Q: How does a nanobody cover a patch of aromatic and aliphatic side chains while also satisfying the charged groups around it? The target is the ribosomal silencing factor RsfS from Spirochaetota.

Target: MEKTVSLRDAAVQLGKLVQDHKGVDVVVLDVTGRNSWADYFVIATVTSGAHSRGLQKNIYEQLKALDLEIHPARRKLPDGDEWTLIDLGPVIVHLMTPMARGFYDLEKLWFGAPNLLAE

Starting nanobody: QVQLQESGGGSVQAGGSLKLSCAASGRSISTFAIGWFRQAPGQDREFVATITSGDHTYYADSVKGRFTISRDNAKNTGYLQMNSLKPEDTAVYYCAANEYGFPIPPGVYDYWGQGTQVTVSS

Co-folded model of the target and the binder:
């Protein structure tokens, strides 16, 4: 197995994948050293349940290429149209409706974390 | 490996107060986030409140200003102080916890209590 993709690069590529599939206001936050569970958060706004499920499918199809996998303890993801969490171990993906994203404002919890997709 | 046990439920008249407790055993939950959810008969489970491991709090609009979530890590216990109760608050209240320490979707929480009934009359 060729290991040409760093974890940081994998997180950025996931963010770009989500942008390419019409995820809105996509951020990739570098939270390395700011918590004990993850190094990168990919956060995006989705427009519908169907949009969210389509994004999830595209993400799942790319995991092997990115040297990522769904965390074994988290493979049972219940159906929820408002907010989907995909736990990829060191990378966590949040797909949220505008209402859920505005309410929870997860980015504020990680104030000061660099956004790797900025500009 | 974590068990959650709610207590403090019961019947109260409108305008009254109750304080729910969520006692955890098995492991310390000091780095967990704690959530409260409720379900009335024939309705979907509804978010009530969450407190992060860093003590940041979130409240549903329907309870904001009336309910206060808190935690006591030394006792391994979360709390929900419910003031100015209304008949609409009648439900089974569930405590939940997650190891991430931040808010997550309800269906992803790994640890749930069995629920405690809260009934608010007239």

A: Here, the CDR3 loop lies across the target's strands, while CDR2 and the framework meet a helical patch. All structures and binding outcomes here come from computation, not experiment. Numbering is sequential along each chain, not by an antibody scheme.

Q: Binder Y58, in CDR2, rests against target F103 and Y104 and hydrogen-bonds to the latter's backbone. I104, in CDR3, touches target L85. Hypothetically, would Y58F with I104A make binding worse or better?

A: Worse, as predicted. F58 meets target Y104 and L109 without the hydrogen bond, and A104 only grazes target W83. Either mutation could be responsible.

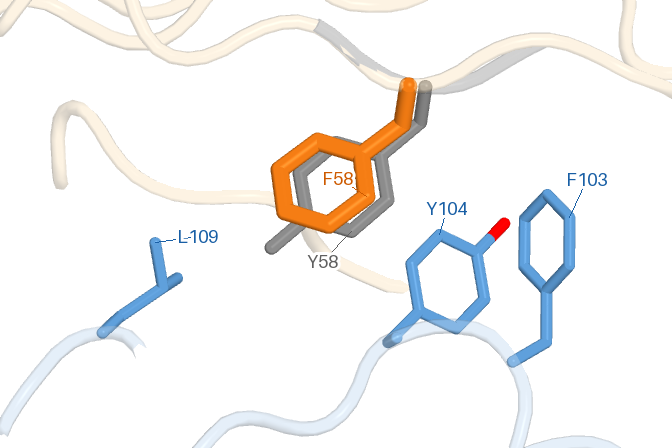
Y58F, with the old side chain gray, the new one orange, and target F103, Y104 and L109 blue. In every panel, a dashed line is a polar contact in that particular model; only those that persist from model to model count as bonds in the text.

Q: In CDR3, P103 nestles against target W83, Y104 and L106, while V108 brushes target R74, L77, P78 and L85. Would the nanobody bind better or worse after P103Y and V108Q?

A: Far worse, by prediction, with no reliable binding pose. Tyrosine may be too bulky for proline's place, though neither mutation is isolated.

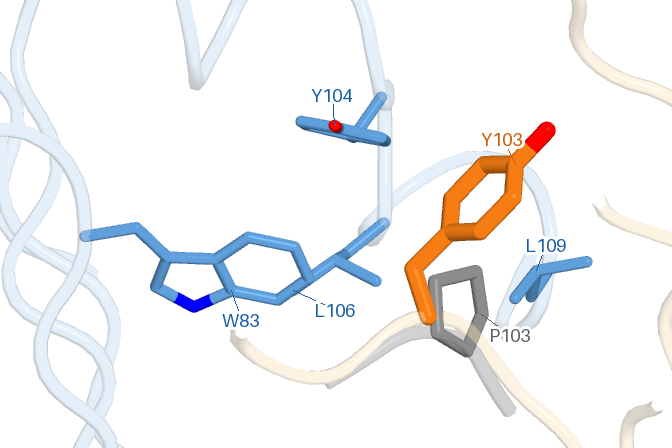
P103Y beside target W83, Y104, L106 and L109.

Q: CDR3's Y100 contacts target W37 and I92 and hydrogen-bonds to target R74 and D87. Binder P105 lies on target W83 and L85. Is Y100L with P105S deleterious?

A: Yes, severely so in the model, which cannot place this mutant confidently. Losing tyrosine's hydrogen bonds, proline's nonpolar ring, or both could explain it.

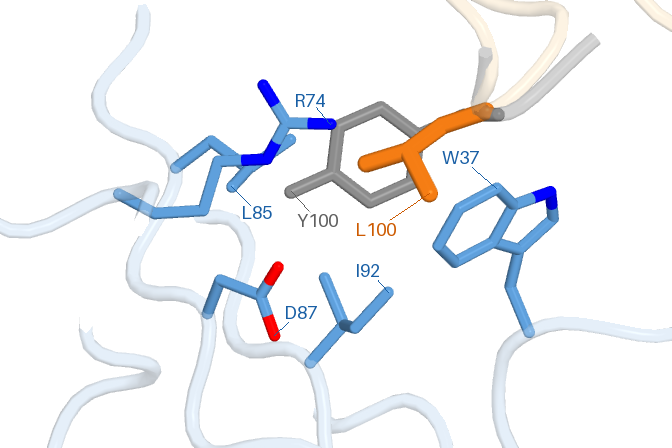
Y100L laid onto the earlier pose, with target W37, R74 and D87.

Q: Binder Y58 sits on target F103 and Y104, and V108 makes only glancing contacts. Would Y58F with V108S make binding worse or better?

A: Predicted binding is worse. S108 hydrogen-bonds to target D79, and F58 adds target L109. But F58 lacks the hydroxyl for the backbone bond, and binder Y100 loses its bond to target R74, which may outweigh those gains.

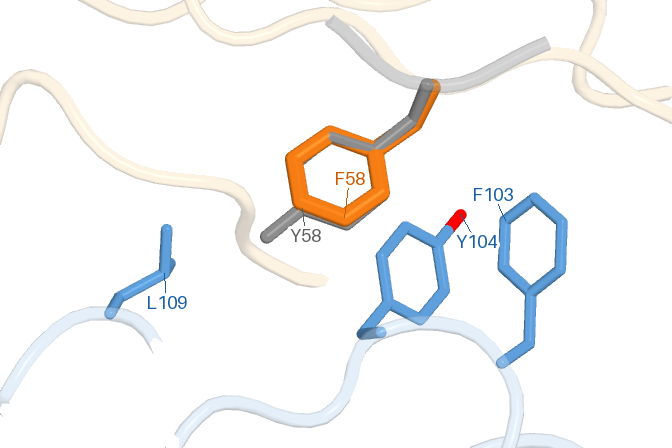
Y58F beside target F103, Y104 and L109.

Q: From those same starting contacts, would it bind better or worse after Y58I and V108S?

A: Better, by prediction, and this becomes the running best. I58 keeps target F103 and Y104, while S108 skims target L85. Only position 58 differs from the previous mutant, so a branched aliphatic side chain seems to fit this aromatic pair better than phenylalanine does. The backbone hydrogen bond appears dispensable.

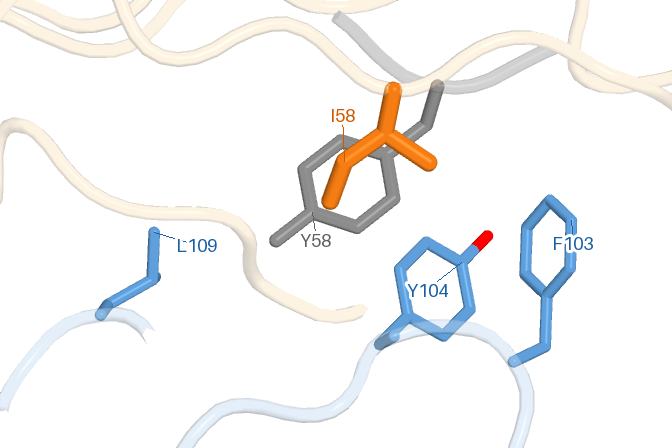
Y58I beside target F103, Y104 and L109.

Q: CDR3's Y109 has no lasting target contact. Is Y109A deleterious?

A: Yes, it is predicted to be. A109 makes no steady contact either, but binder Y100 loses target W37, suggesting an indirect effect on the loop.

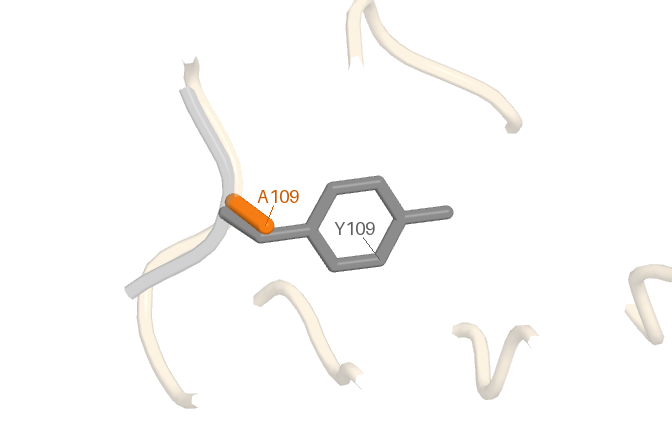
Y109A, with no target residue close enough to draw.

Q: Binder Y100 now touches target W37 and hydrogen-bonds to target D87, and I104 touches target L85. Would Y100K with I104L make binding worse or better?

A: Far worse in the model, even though K100 forms a salt bridge with target D87 and L104 retains target L85. Binder P103 loses target L106. Perhaps charge pairing cannot replace the ring, or leucine's shape shifts the loop.

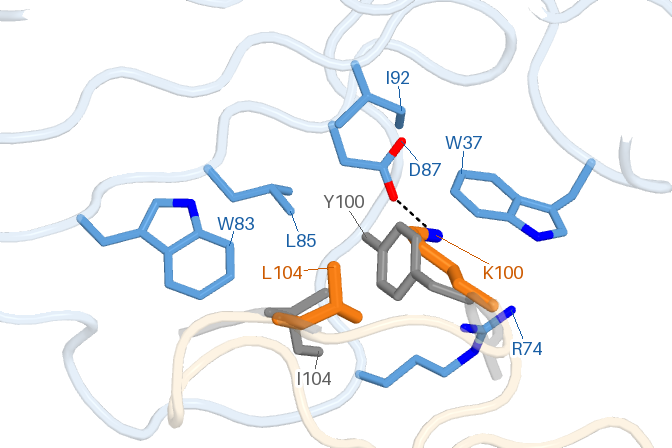
Y100K and I104L beside target W37, L85 and D87.

Q: Binder I58 contacts target F103 and Y104, and CDR3's P106 grazes target D79. Would binding be better or worse after I58F and P106N?

A: Far worse, as computed. F58 trades target F103 for L109, binder F47 loses target Y104, and N106 finds no steady partner. Phenylalanine again looks a poorer fit, and removing proline may loosen the loop.

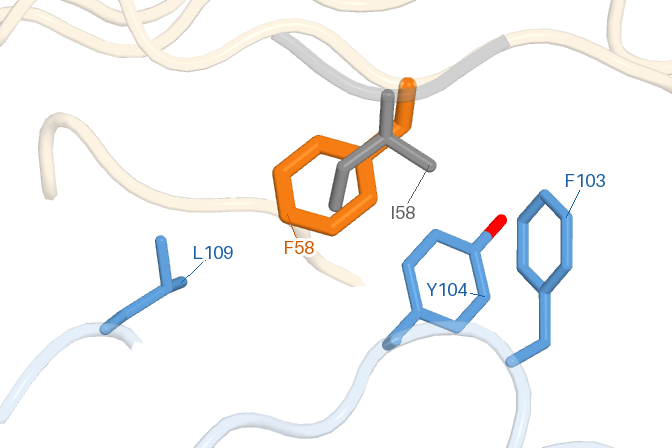
I58F beside target F103, Y104 and L109.

Q: With binder P106 just reaching target D79 and Y109 lacking a partner, is P106L with Y109R deleterious?

A: Yes, the predicted loss is large, and no dependable pose emerges. Altered loop shape or added positive charge might contribute.

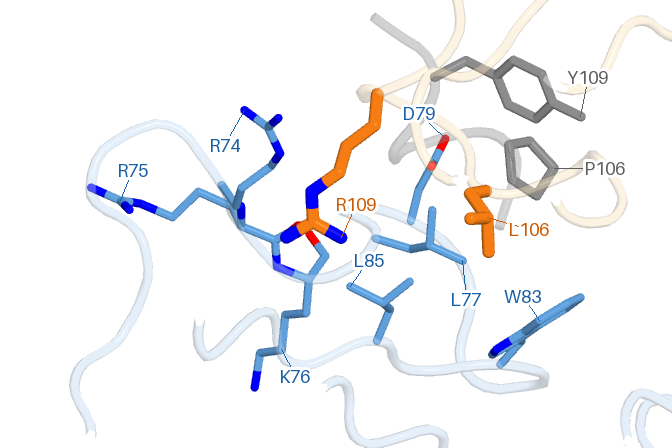
P106L and Y109R near target R74, K76, D79 and W83.

Q: CDR2's Y59 only brushes target F103. Would Y59A make binding worse or better?

A: Neither; predicted binding is similar, so the running best keeps Y59. A59 brushes the same residue, suggesting that the ring contributes little.

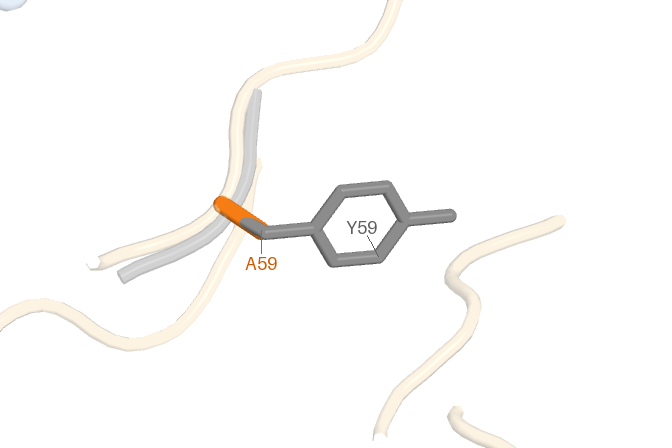
Y59A, with no target residue close enough to draw.

Q: Binder I104 touches target L85, and the backbone of CDR3's G107 hydrogen-bonds to target D79. Would it bind better or worse after I104R and G107P?

A: Far worse, by prediction, and its placement is uncertain. Arginine brings charge to a nonpolar contact, while proline restricts the backbone and removes its NH. Either could disrupt the fit.

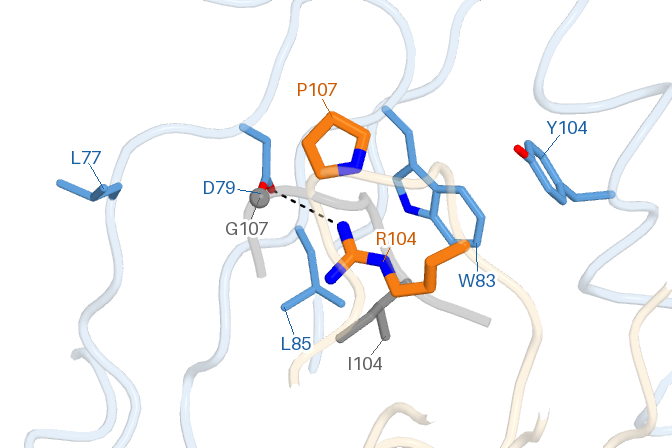
I104R and G107P near target D79, W83 and L85.

Q: Binder Y109 still has no steady partner. Is Y109E deleterious?

A: No, it is predicted to be advantageous and joins the running best. E109 also lacks steady contact, but binder P106 gains target W83 and Y104, and S108 gains target P78, although binder F47 loses target Y104. Since alanine fares worse, ring removal alone is an unlikely explanation. Negative charge may suit the target's basic R74 to K76 stretch, or reshape CDR3.

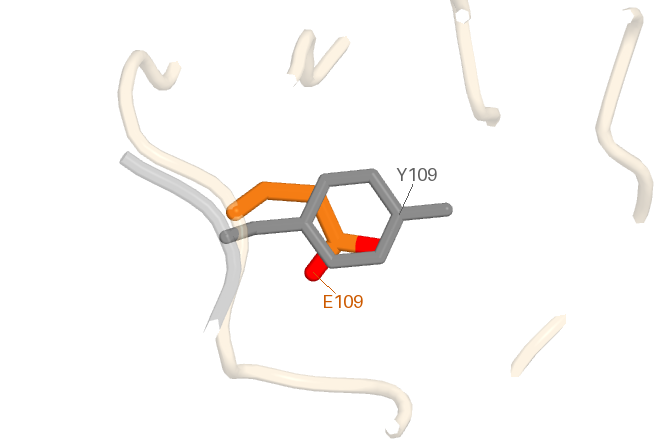
Y109E, with no target residue close enough to draw.

Q: CDR3's F102 lies against target F41 and W110, and P105 against target W83 and L85. Would F102Y with P105W make binding worse or better?

A: Far worse in the model, with no trustworthy pose. Tryptophan may overfill proline's space, but its effect is not isolated.

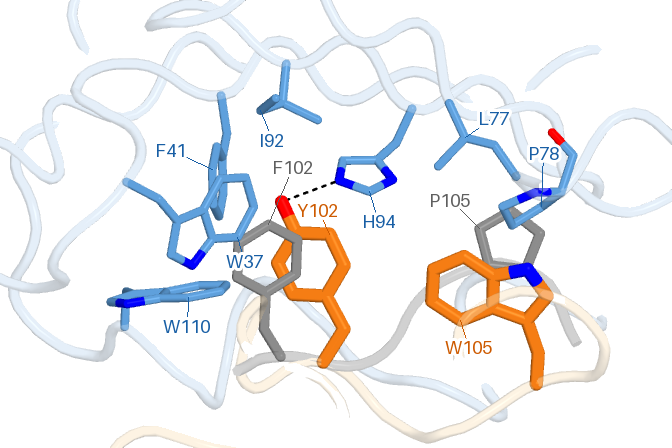
F102Y and P105W near target F41, L77, P78 and W110.

Q: Binder Y59 skims target F103, and I104 rests on target L85. Would binding be better or worse after Y59I and I104V?

A: Better, as computed, and both enter the running best. I59 and V104 keep the same partners, so the contacts do not explain the gain.

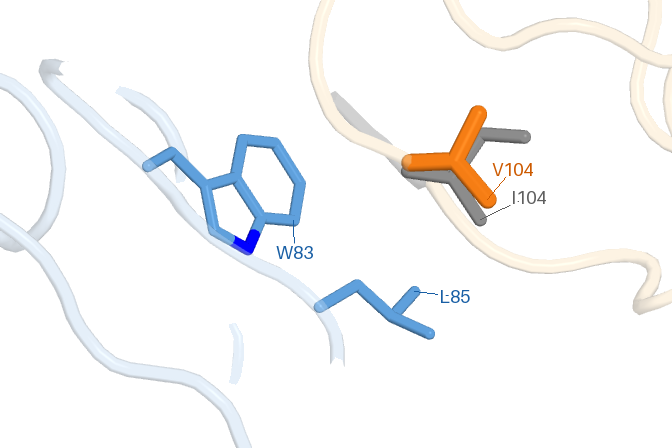
I104V beside target W83 and L85.

Q: Binder F102 contacts target F41 and W110, and CDR3's D110 grazes target K76. Is F102Y with D110E deleterious?

A: Yes, by prediction, although Y102 keeps both aromatic partners and E110 forms a salt bridge with target R74. Burying a hydroxyl may be costly, but the longer acid could also be responsible.

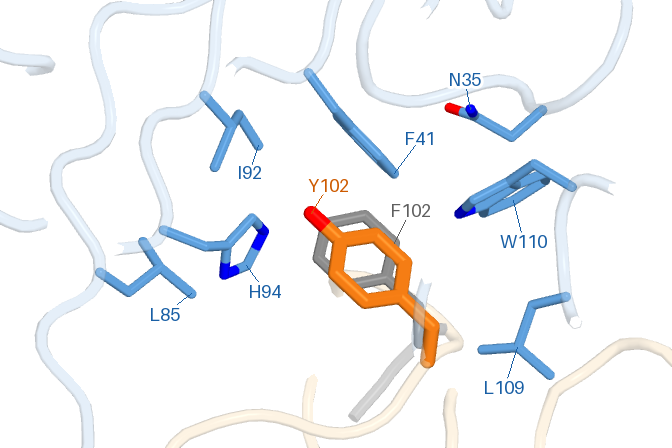
F102Y beside target F41, H94 and W110.

Q: Binder P105 sits on target W83 and L85, and S108 on target P78. Would P105F with S108T make binding worse or better?

A: Predicted binding is far worse, with no convincing pose. Each mutant replacing P105 so far shares this result, suggesting its compact ring matters, though each carries a second mutation.

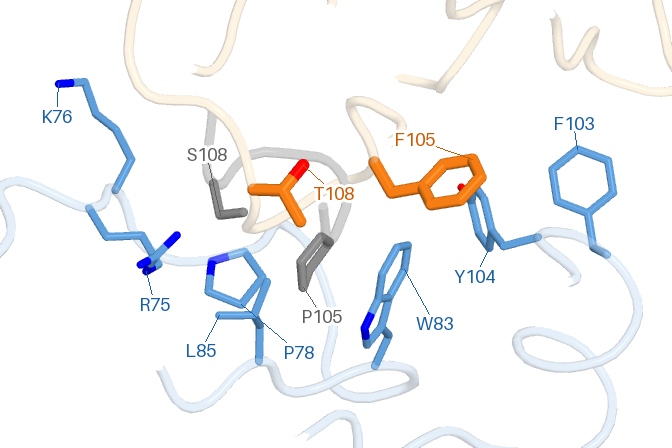
P105F and S108T laid onto the earlier pose, with target P78, W83 and L85.

Q: Binder S108 touches target P78, and CDR3's Y111 brushes target R74. Would it bind better or worse after S108L and Y111D?

A: Far worse in the model. L108 meets target L85, D111 has no steady partner, and binder P106 loses target W83 and Y104. Leucine's bulk or the loss of tyrosine may displace the loop.

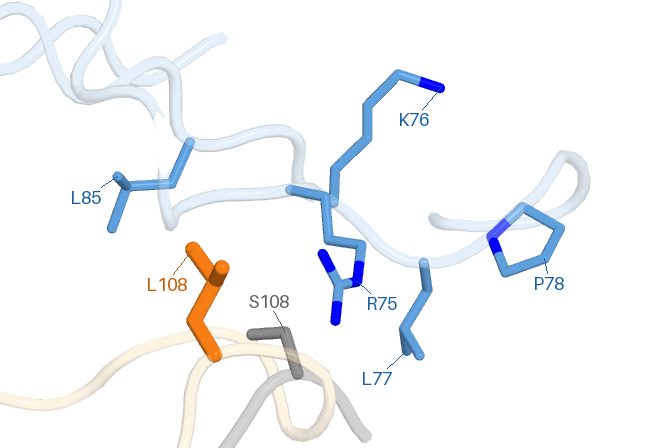
S108L near target L77, P78 and L85.

Q: Which design is best overall?

A: The one carrying Y58I, Y59I, I104V, V108S and Y109E. It is predicted to bind far better than the start, with a confidently modelled interface.

Its sequence: QVQLQESGGGSVQAGGSLKLSCAASGRSISTFAIGWFRQAPGQDREFVATITSGDHTIIADSVKGRFTISRDNAKNTGYLQMNSLKPEDTAVYYCAANEYGFPVPPGSEDYWGQGTQVTVSS

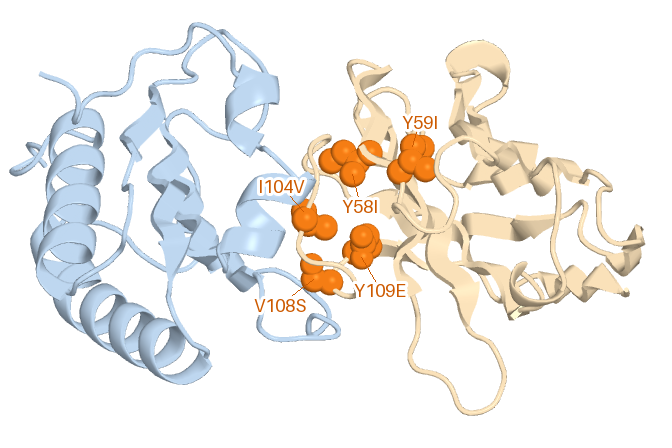
The final complex, with the target pale blue, the binder pale orange and the mutated side chains as orange spheres.

Q: What does this target want from a binder?

A: The predictions favor a compact, largely nonpolar CDR3: F102 against target F41 and W110, prolines at 103, 105 and 106 around target W83, and V104 on target L85. Binder Y100 adds a hydrogen bond to target D87, and framework R45 pairs with target D79. Binder F47 and a branched aliphatic residue at 58 cover target F103 and Y104. A small serine at binder 108 and glutamate at 109 are also favored.

They disfavor phenylalanine at binder 58, alanine at 109, a hydroxyl at 102, bulk at 108, and replacing Y100 or those prolines. Apart from Y109A, these cautions rest on paired mutations, so the individual effects remain inferences.